Student: What is the target, and how does the starting design sit on it?

Tutor: The target is the copper chaperone NosL from Flavobacteriaceae. Structures and outcomes here all come from computer prediction, with nothing measured in a lab.

Student: Here is the target sequence: MKYTSILLISLLILGGCKIDSDPINYGSDACHYCSMTIVDKQHATEYVTDTGKAFKFDAIECMMNDLKDTNDTKIALFLVNDFENPGQLINGTKATYLISKNITSPMGGNLSAFENRAAADSVQSELQGELFTWEELKKRLTNQ

And the starting nanobody, numbered sequentially along its chain: EVQLVESGGGLVQAGGSLRLSCVASGITIGNDNMAWYRQPPGNERDWVATIIRSLPLYADSVKGRFTVSRDNAKNTLYLQMNSLEPEDTATYYCWDQNNRIWGQGTLVTVSS

Tutor: It meets a site made mostly of loops. Its framework gathers around target Lys41, with Glu44 and Asp46 forming salt bridges. In CDR2, Ile52, Leu55 and Leu57 cover a patch including target Phe83, Ile103 and Leu127, while CDR3 reaches target Val39 and Thr104. Each design is compared with the reference, the best so far.

Student: What does Q97K in CDR3 do?

Tutor: The modelled interaction gets much stronger, and this becomes the reference. Gln97 rested against target Thr104, whereas Lys97 forms a salt bridge with target Asp40, the likely source of the gain. Binder Asn33 also picks up contacts with target Asn102 and Thr104, though binder Arg100 leaves target Met36.

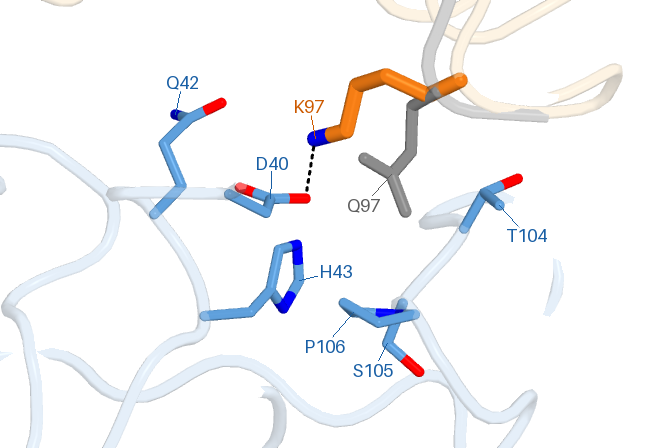
Q97K near target Asp40 and Thr104, with the old side chain gray, the new one orange and target residues blue. In every panel, a dashed line is a polar contact in that particular model; the text goes by what most predictions agree on, which may be fewer bonds.

Student: What about I52L in CDR2?

Tutor: It is expected to hurt badly, so Ile52 stays. Leucine still touches target Phe83 and Leu127 but loses Asn102. The two side chains differ only in branching, which suggests that shape matters here beyond hydrophobicity.

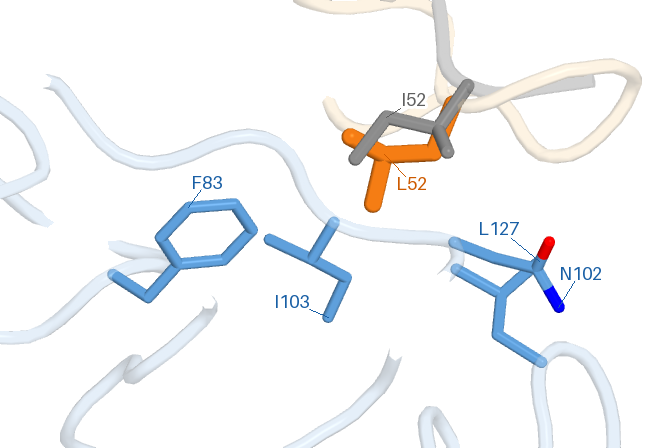
I52L beside target Phe83, Asn102 and Leu127.

Student: And I52F, L55E, K97E and R100G together?

Tutor: They make a far poorer predicted binder, with no reliable placement on the target. Glu97 would plausibly repel target Asp40, and Glu55 would bring negative charge toward target Glu126, but no single edit can be blamed.

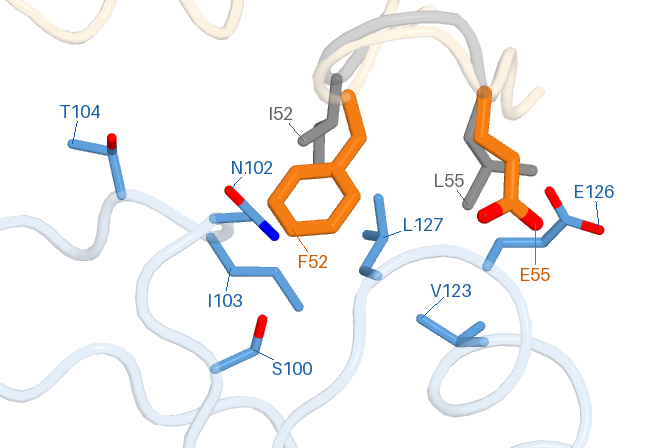
I52F and L55E, overlaid on the earlier pose, near target Ile103, Glu126 and Leu127.

Student: How do N33E and L55N fare?

Tutor: The modelled interaction gets much weaker, and the pose becomes uncertain. In the reference, Asn33 in CDR1 hydrogen-bonds to the backbone of target Asn102 and Thr104, while Leu55 lies against target Glu126 and Leu127. Glutamate lacks asparagine's side-chain donor and Asn55 offers less nonpolar surface, so either could contribute.

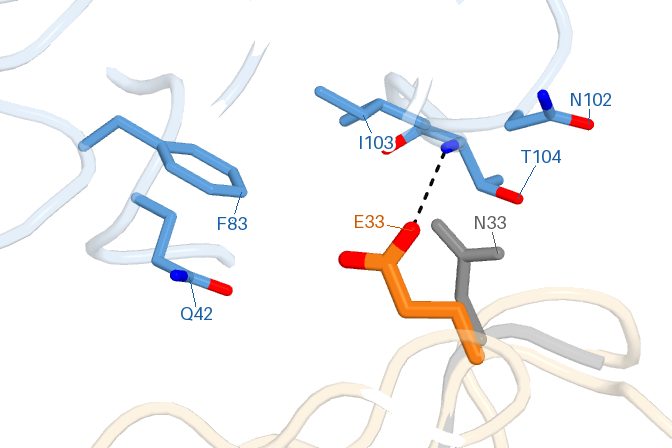
N33E beside target Asn102, Ile103 and Thr104.

Student: What follows from T50N, R53H, L57I and K97I?

Tutor: They are predicted to destabilize the complex severely, leaving no trustworthy pose. Isoleucine cannot keep the salt bridge to target Asp40. The other edits alter CDR2 residues that met target Gln42, Asn102, Phe83 and Glu84, so the cause is unresolved.

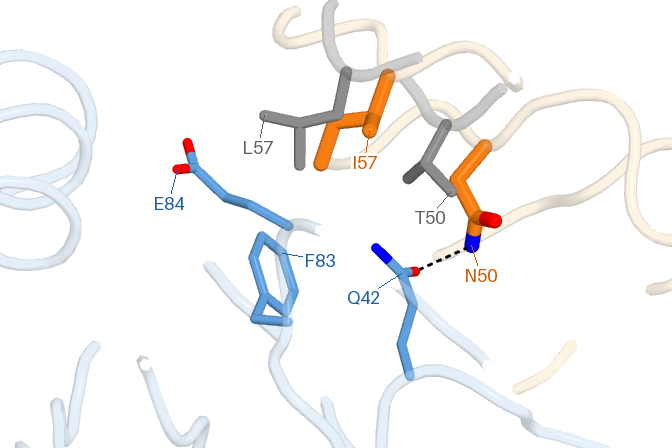
L57I and T50N near target Gln42, Phe83 and Glu84.

Student: And T50L, I52V, K97R and R100K?

Tutor: This is a much poorer predicted binder, again without a dependable pose. Positions 97 and 100 stay positive, but Leu50 cannot make threonine's hydrogen bond to target Gln42, and Val52 is smaller than isoleucine. Preserving charge is apparently not enough.

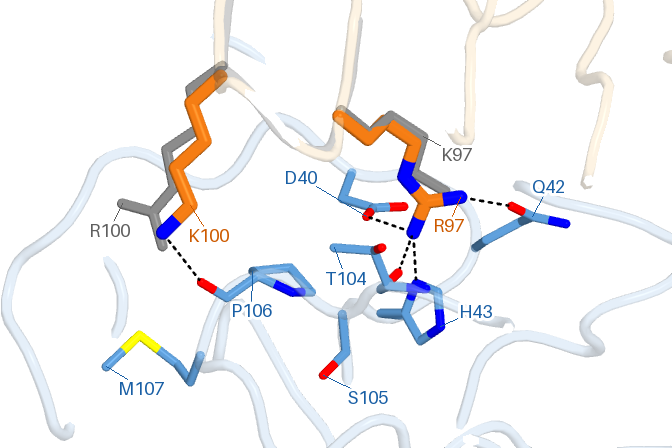
K97R and R100K near target Asp40, Thr104 and Pro106.

Student: What happens with N31G, S54K, L57F and N99H?

Tutor: They are predicted to stabilize the complex, and all four enter the reference. Phe57 keeps leucine's contacts with target Phe83 and Glu84 and also reaches Val123. The other three positions make no lasting contact before or after. Elsewhere, binder Glu44 meets target Asn25 and binder Asn98 loses some contact with target Thr104. The larger ring is a plausible cause, though it is not isolated.

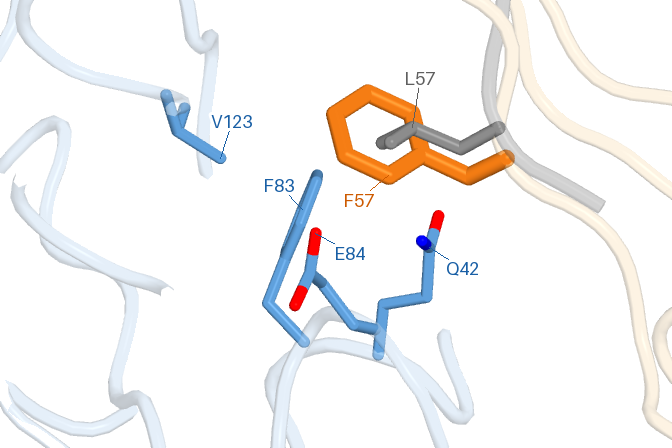
L57F beside target Phe83, Glu84 and Val123.

Student: What about I29L with F57W?

Tutor: The modelled interaction gets stronger, making this pair part of the reference. Trp57 covers the same three target residues and adds a hydrogen bond to Glu84, which its ring NH allows. Binder Ile52 lets go of target Phe83, and binder Lys97 loses a hydrogen bond to target Gln42. Position 29 stays off the interface, so tryptophan is the likelier contributor, although both changed together.

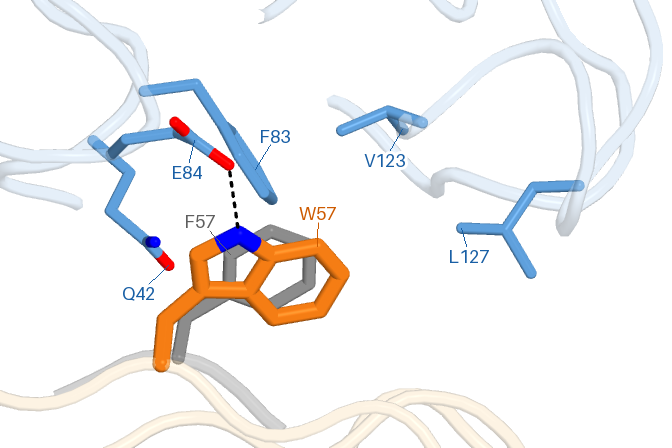
F57W beside target Phe83, Glu84 and Val123.

Student: How do I52K and L55N turn out?

Tutor: Together they are expected to hurt greatly, and the binder's position is unresolved. Ile52 now sits against target Ile103 and Leu127, and Leu55 shares Leu127. A charge and an amide probably suit that greasy surface poorly.

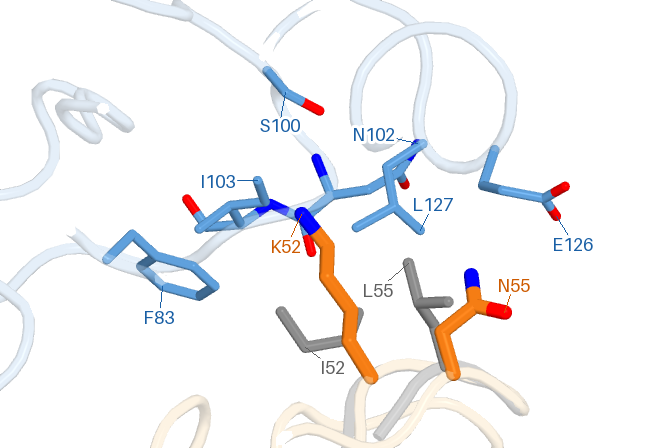
I52K and L55N, overlaid on the earlier pose, near target Ile103, Glu126 and Leu127.

Student: What does W95N in CDR3 do?

Tutor: It weakens the modelled interaction, so Trp95 is kept. The broad ring lay against target Val39 and Asp40, while asparagine holds on to neither. Binder Tyr37 also loses its hydrogen bond to the target Lys41 backbone, and binder Glu44 leaves target Asn25, suggesting that the ring helps seat the framework.

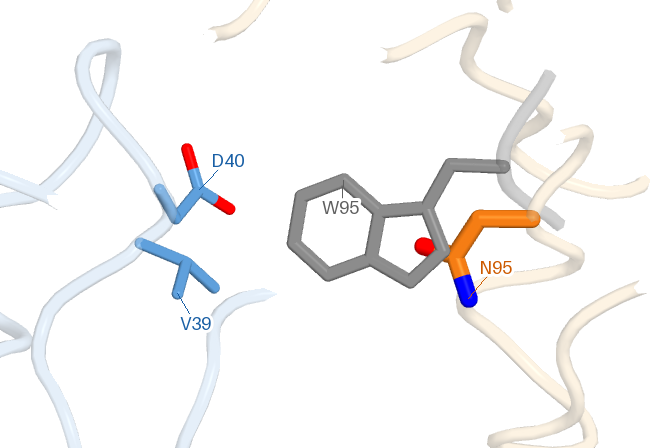
W95N beside target Val39 and Asp40.

Student: And N33L, I52L, L55D and R100K?

Tutor: The result is a far poorer predicted binder with no credible pose. I52L was already costly alone. In addition, Leu33 has no side-chain donor for the target backbone, and Asp55 could repel target Glu126.

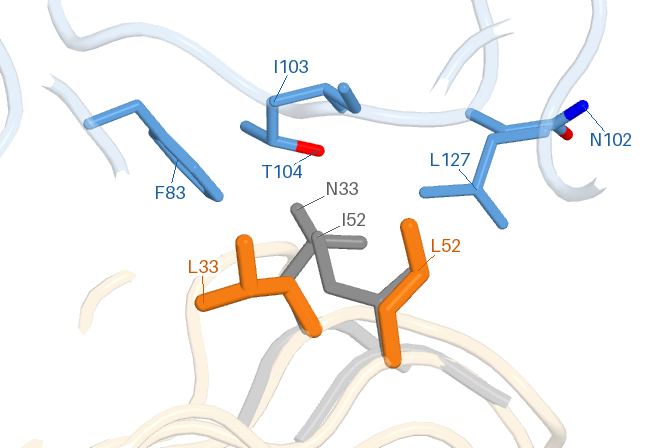
I52L and N33L, overlaid on the earlier pose, near target Ile103, Thr104 and Leu127.

Student: What about T50N by itself?

Tutor: It is predicted to destabilize the complex sharply. Asn50 still hydrogen-bonds to target Gln42, and binder Glu44 and Lys97 even gain hydrogen bonds, to target Ser28 and Gln42. However, binder Asn33 loses its hold on target Asn102 and Thr104. The edit seems to act indirectly, by unsettling that neighbor.

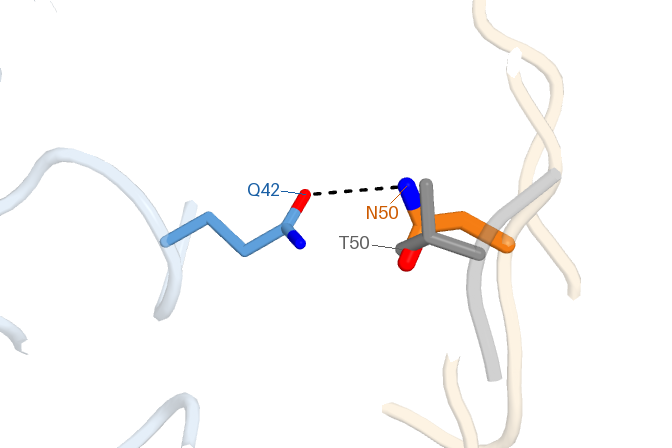
T50N beside target Gln42.

Student: And N33I by itself?

Tutor: The modelled interaction gets far weaker, and no convincing pose remains. Isoleucine is similar in size to asparagine, but its side chain cannot hydrogen-bond to the backbone of target Asn102 and Thr104. This single edit points to the amide as an anchor.

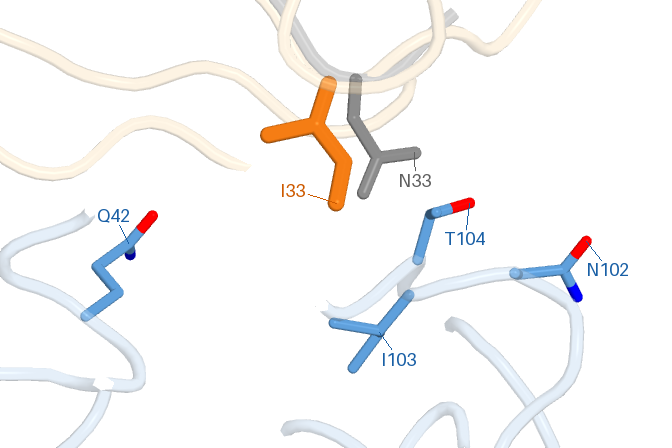
N33I beside target Asn102, Ile103 and Thr104.

Student: How do T50P, I52F, L55N and K97R do?

Tutor: They are expected to hurt a great deal, and the binder cannot be placed reliably. Proline removes the hydroxyl that bonded to target Gln42, and both edits beside target Leu127 change the nonpolar fit. Arginine's own effect cannot be separated out.

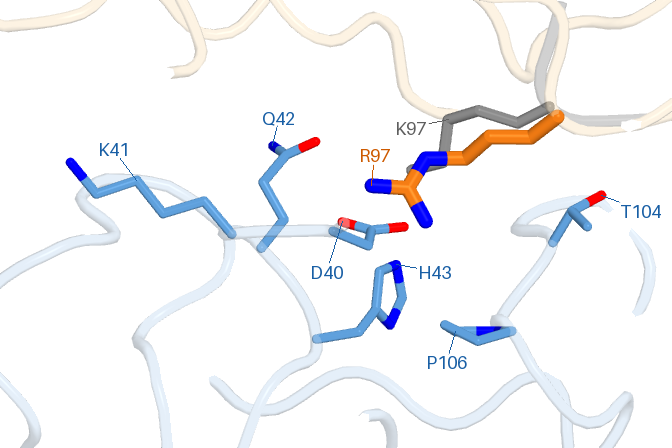
K97R, overlaid on the earlier pose, near target Asp40, Gln42 and Thr104.

Student: What comes of R53G, L55V, W57F and K97N?

Tutor: This design is a much poorer predicted binder. Gly53 gives up arginine's hydrogen bonds to target Asn102, Gln128 and the Glu126 backbone. Phe57 loses the bond to target Glu84, and Asn97 trades the Asp40 salt bridge for a bond to the target Thr104 backbone. Val55 keeps leucine's partners. The polar losses probably add up, despite a few new contacts elsewhere.

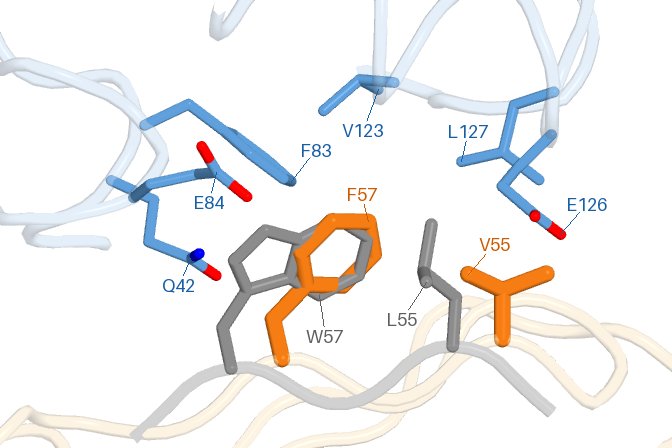
W57F and L55V near target Phe83, Glu84, Glu126 and Leu127.

Student: And T50L with K97S?

Tutor: The pair is predicted to destabilize the complex heavily, leaving the pose in doubt. Leucine cannot hydrogen-bond to target Gln42, and serine is short and uncharged where lysine paired with target Asp40. Either loss might be responsible.

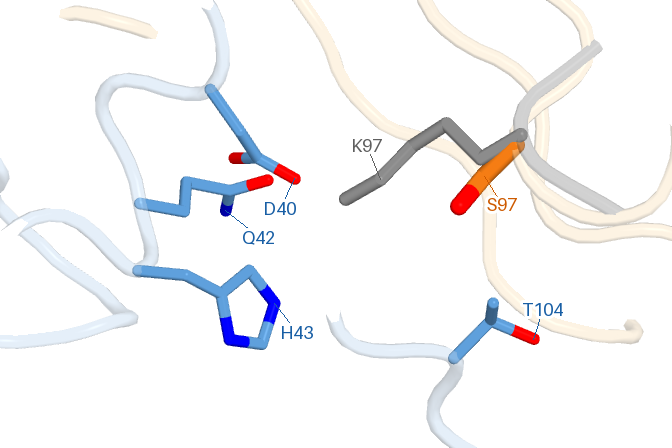
K97S, overlaid on the earlier pose, near target Asp40 and Gln42.

Student: What about N33D, T50S, N98V and R100Q?

Tutor: The modelled interaction gets much weaker. Ser50 keeps the bond to target Gln42, but Asp33 bonds only to the target Thr104 backbone, losing Asn102. Val98 and Gln100 merely graze target Thr104 and Pro106, where their predecessors made hydrogen bonds. Binder Arg53 and Trp57 also lose target Gln128 and Val123, respectively. A thinner hydrogen-bond network is a likely explanation.

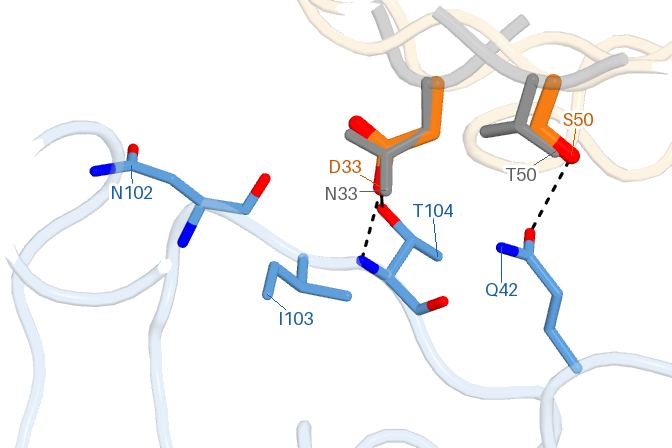
N33D and T50S near target Gln42, Asn102 and Thr104.

Student: How do N33M and W57I fare?

Tutor: They are expected to hurt substantially. Met33 nestles against target Phe83, Ile103 and Thr104 but makes neither backbone hydrogen bond. Ile57 retains only target Phe83, losing Glu84 and Val123. Methionine's extra nonpolar contact apparently cannot offset the combined losses.

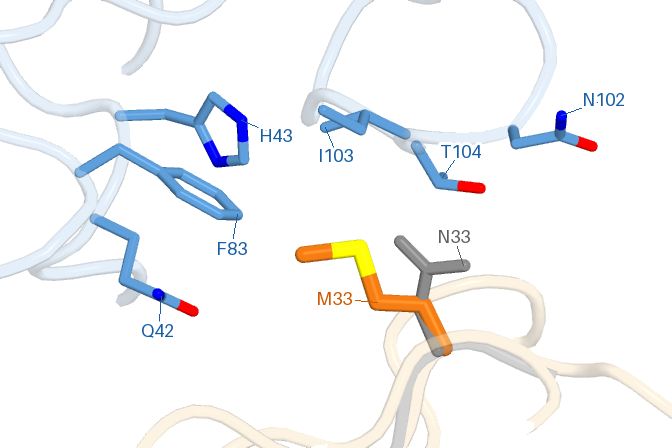
N33M beside target Phe83, Ile103 and Thr104.

Student: Which design is best overall?

Tutor: The one that added I29L and F57W. Relative to the start it carries I29L, N31G, S54K, L57W, Q97K and N99H, and it is a far better predicted binder with a confidently modelled interface.

Its sequence is: EVQLVESGGGLVQAGGSLRLSCVASGITLGGDNMAWYRQPPGNERDWVATIIRKLPWYADSVKGRFTVSRDNAKNTLYLQMNSLEPEDTATYYCWDKNHRIWGQGTLVTVSS

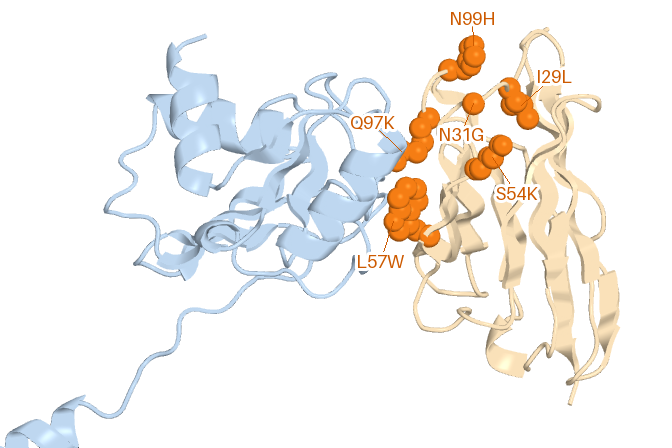
The whole final complex, with the target pale blue, the binder pale orange and side chains that differ from the start as orange spheres.

Student: So what does this target want from a binder?

Tutor: The predictions favor lysine at binder position 97 to pair with target Asp40, asparagine at 33 for the backbone of target Asn102 and Thr104, and threonine at 50 for target Gln42. They favor isoleucine at 52, against target Ile103 and Leu127, and tryptophan at 95, over target Val39 and Asp40. Each of these is supported by a single edit.

With evidence only from combined edits, they also favor tryptophan at 57, spanning target Phe83, Glu84 and Val123, a nonpolar residue at 55, and the hydrogen bonds of binder Arg53, Asn98 and Arg100. The framework's hold on target Lys41 is present throughout the comparison of start and final designs, but those residues were never edited.

They argue against nonpolar or acidic replacements at 33, polar or charged residues at 52 and 55, losing the charge at 97, and shrinking the rings at 57 and 95. Even mild-looking edits such as I52L and T50N are predicted to be costly, so exact shape seems to matter as much as chemical class.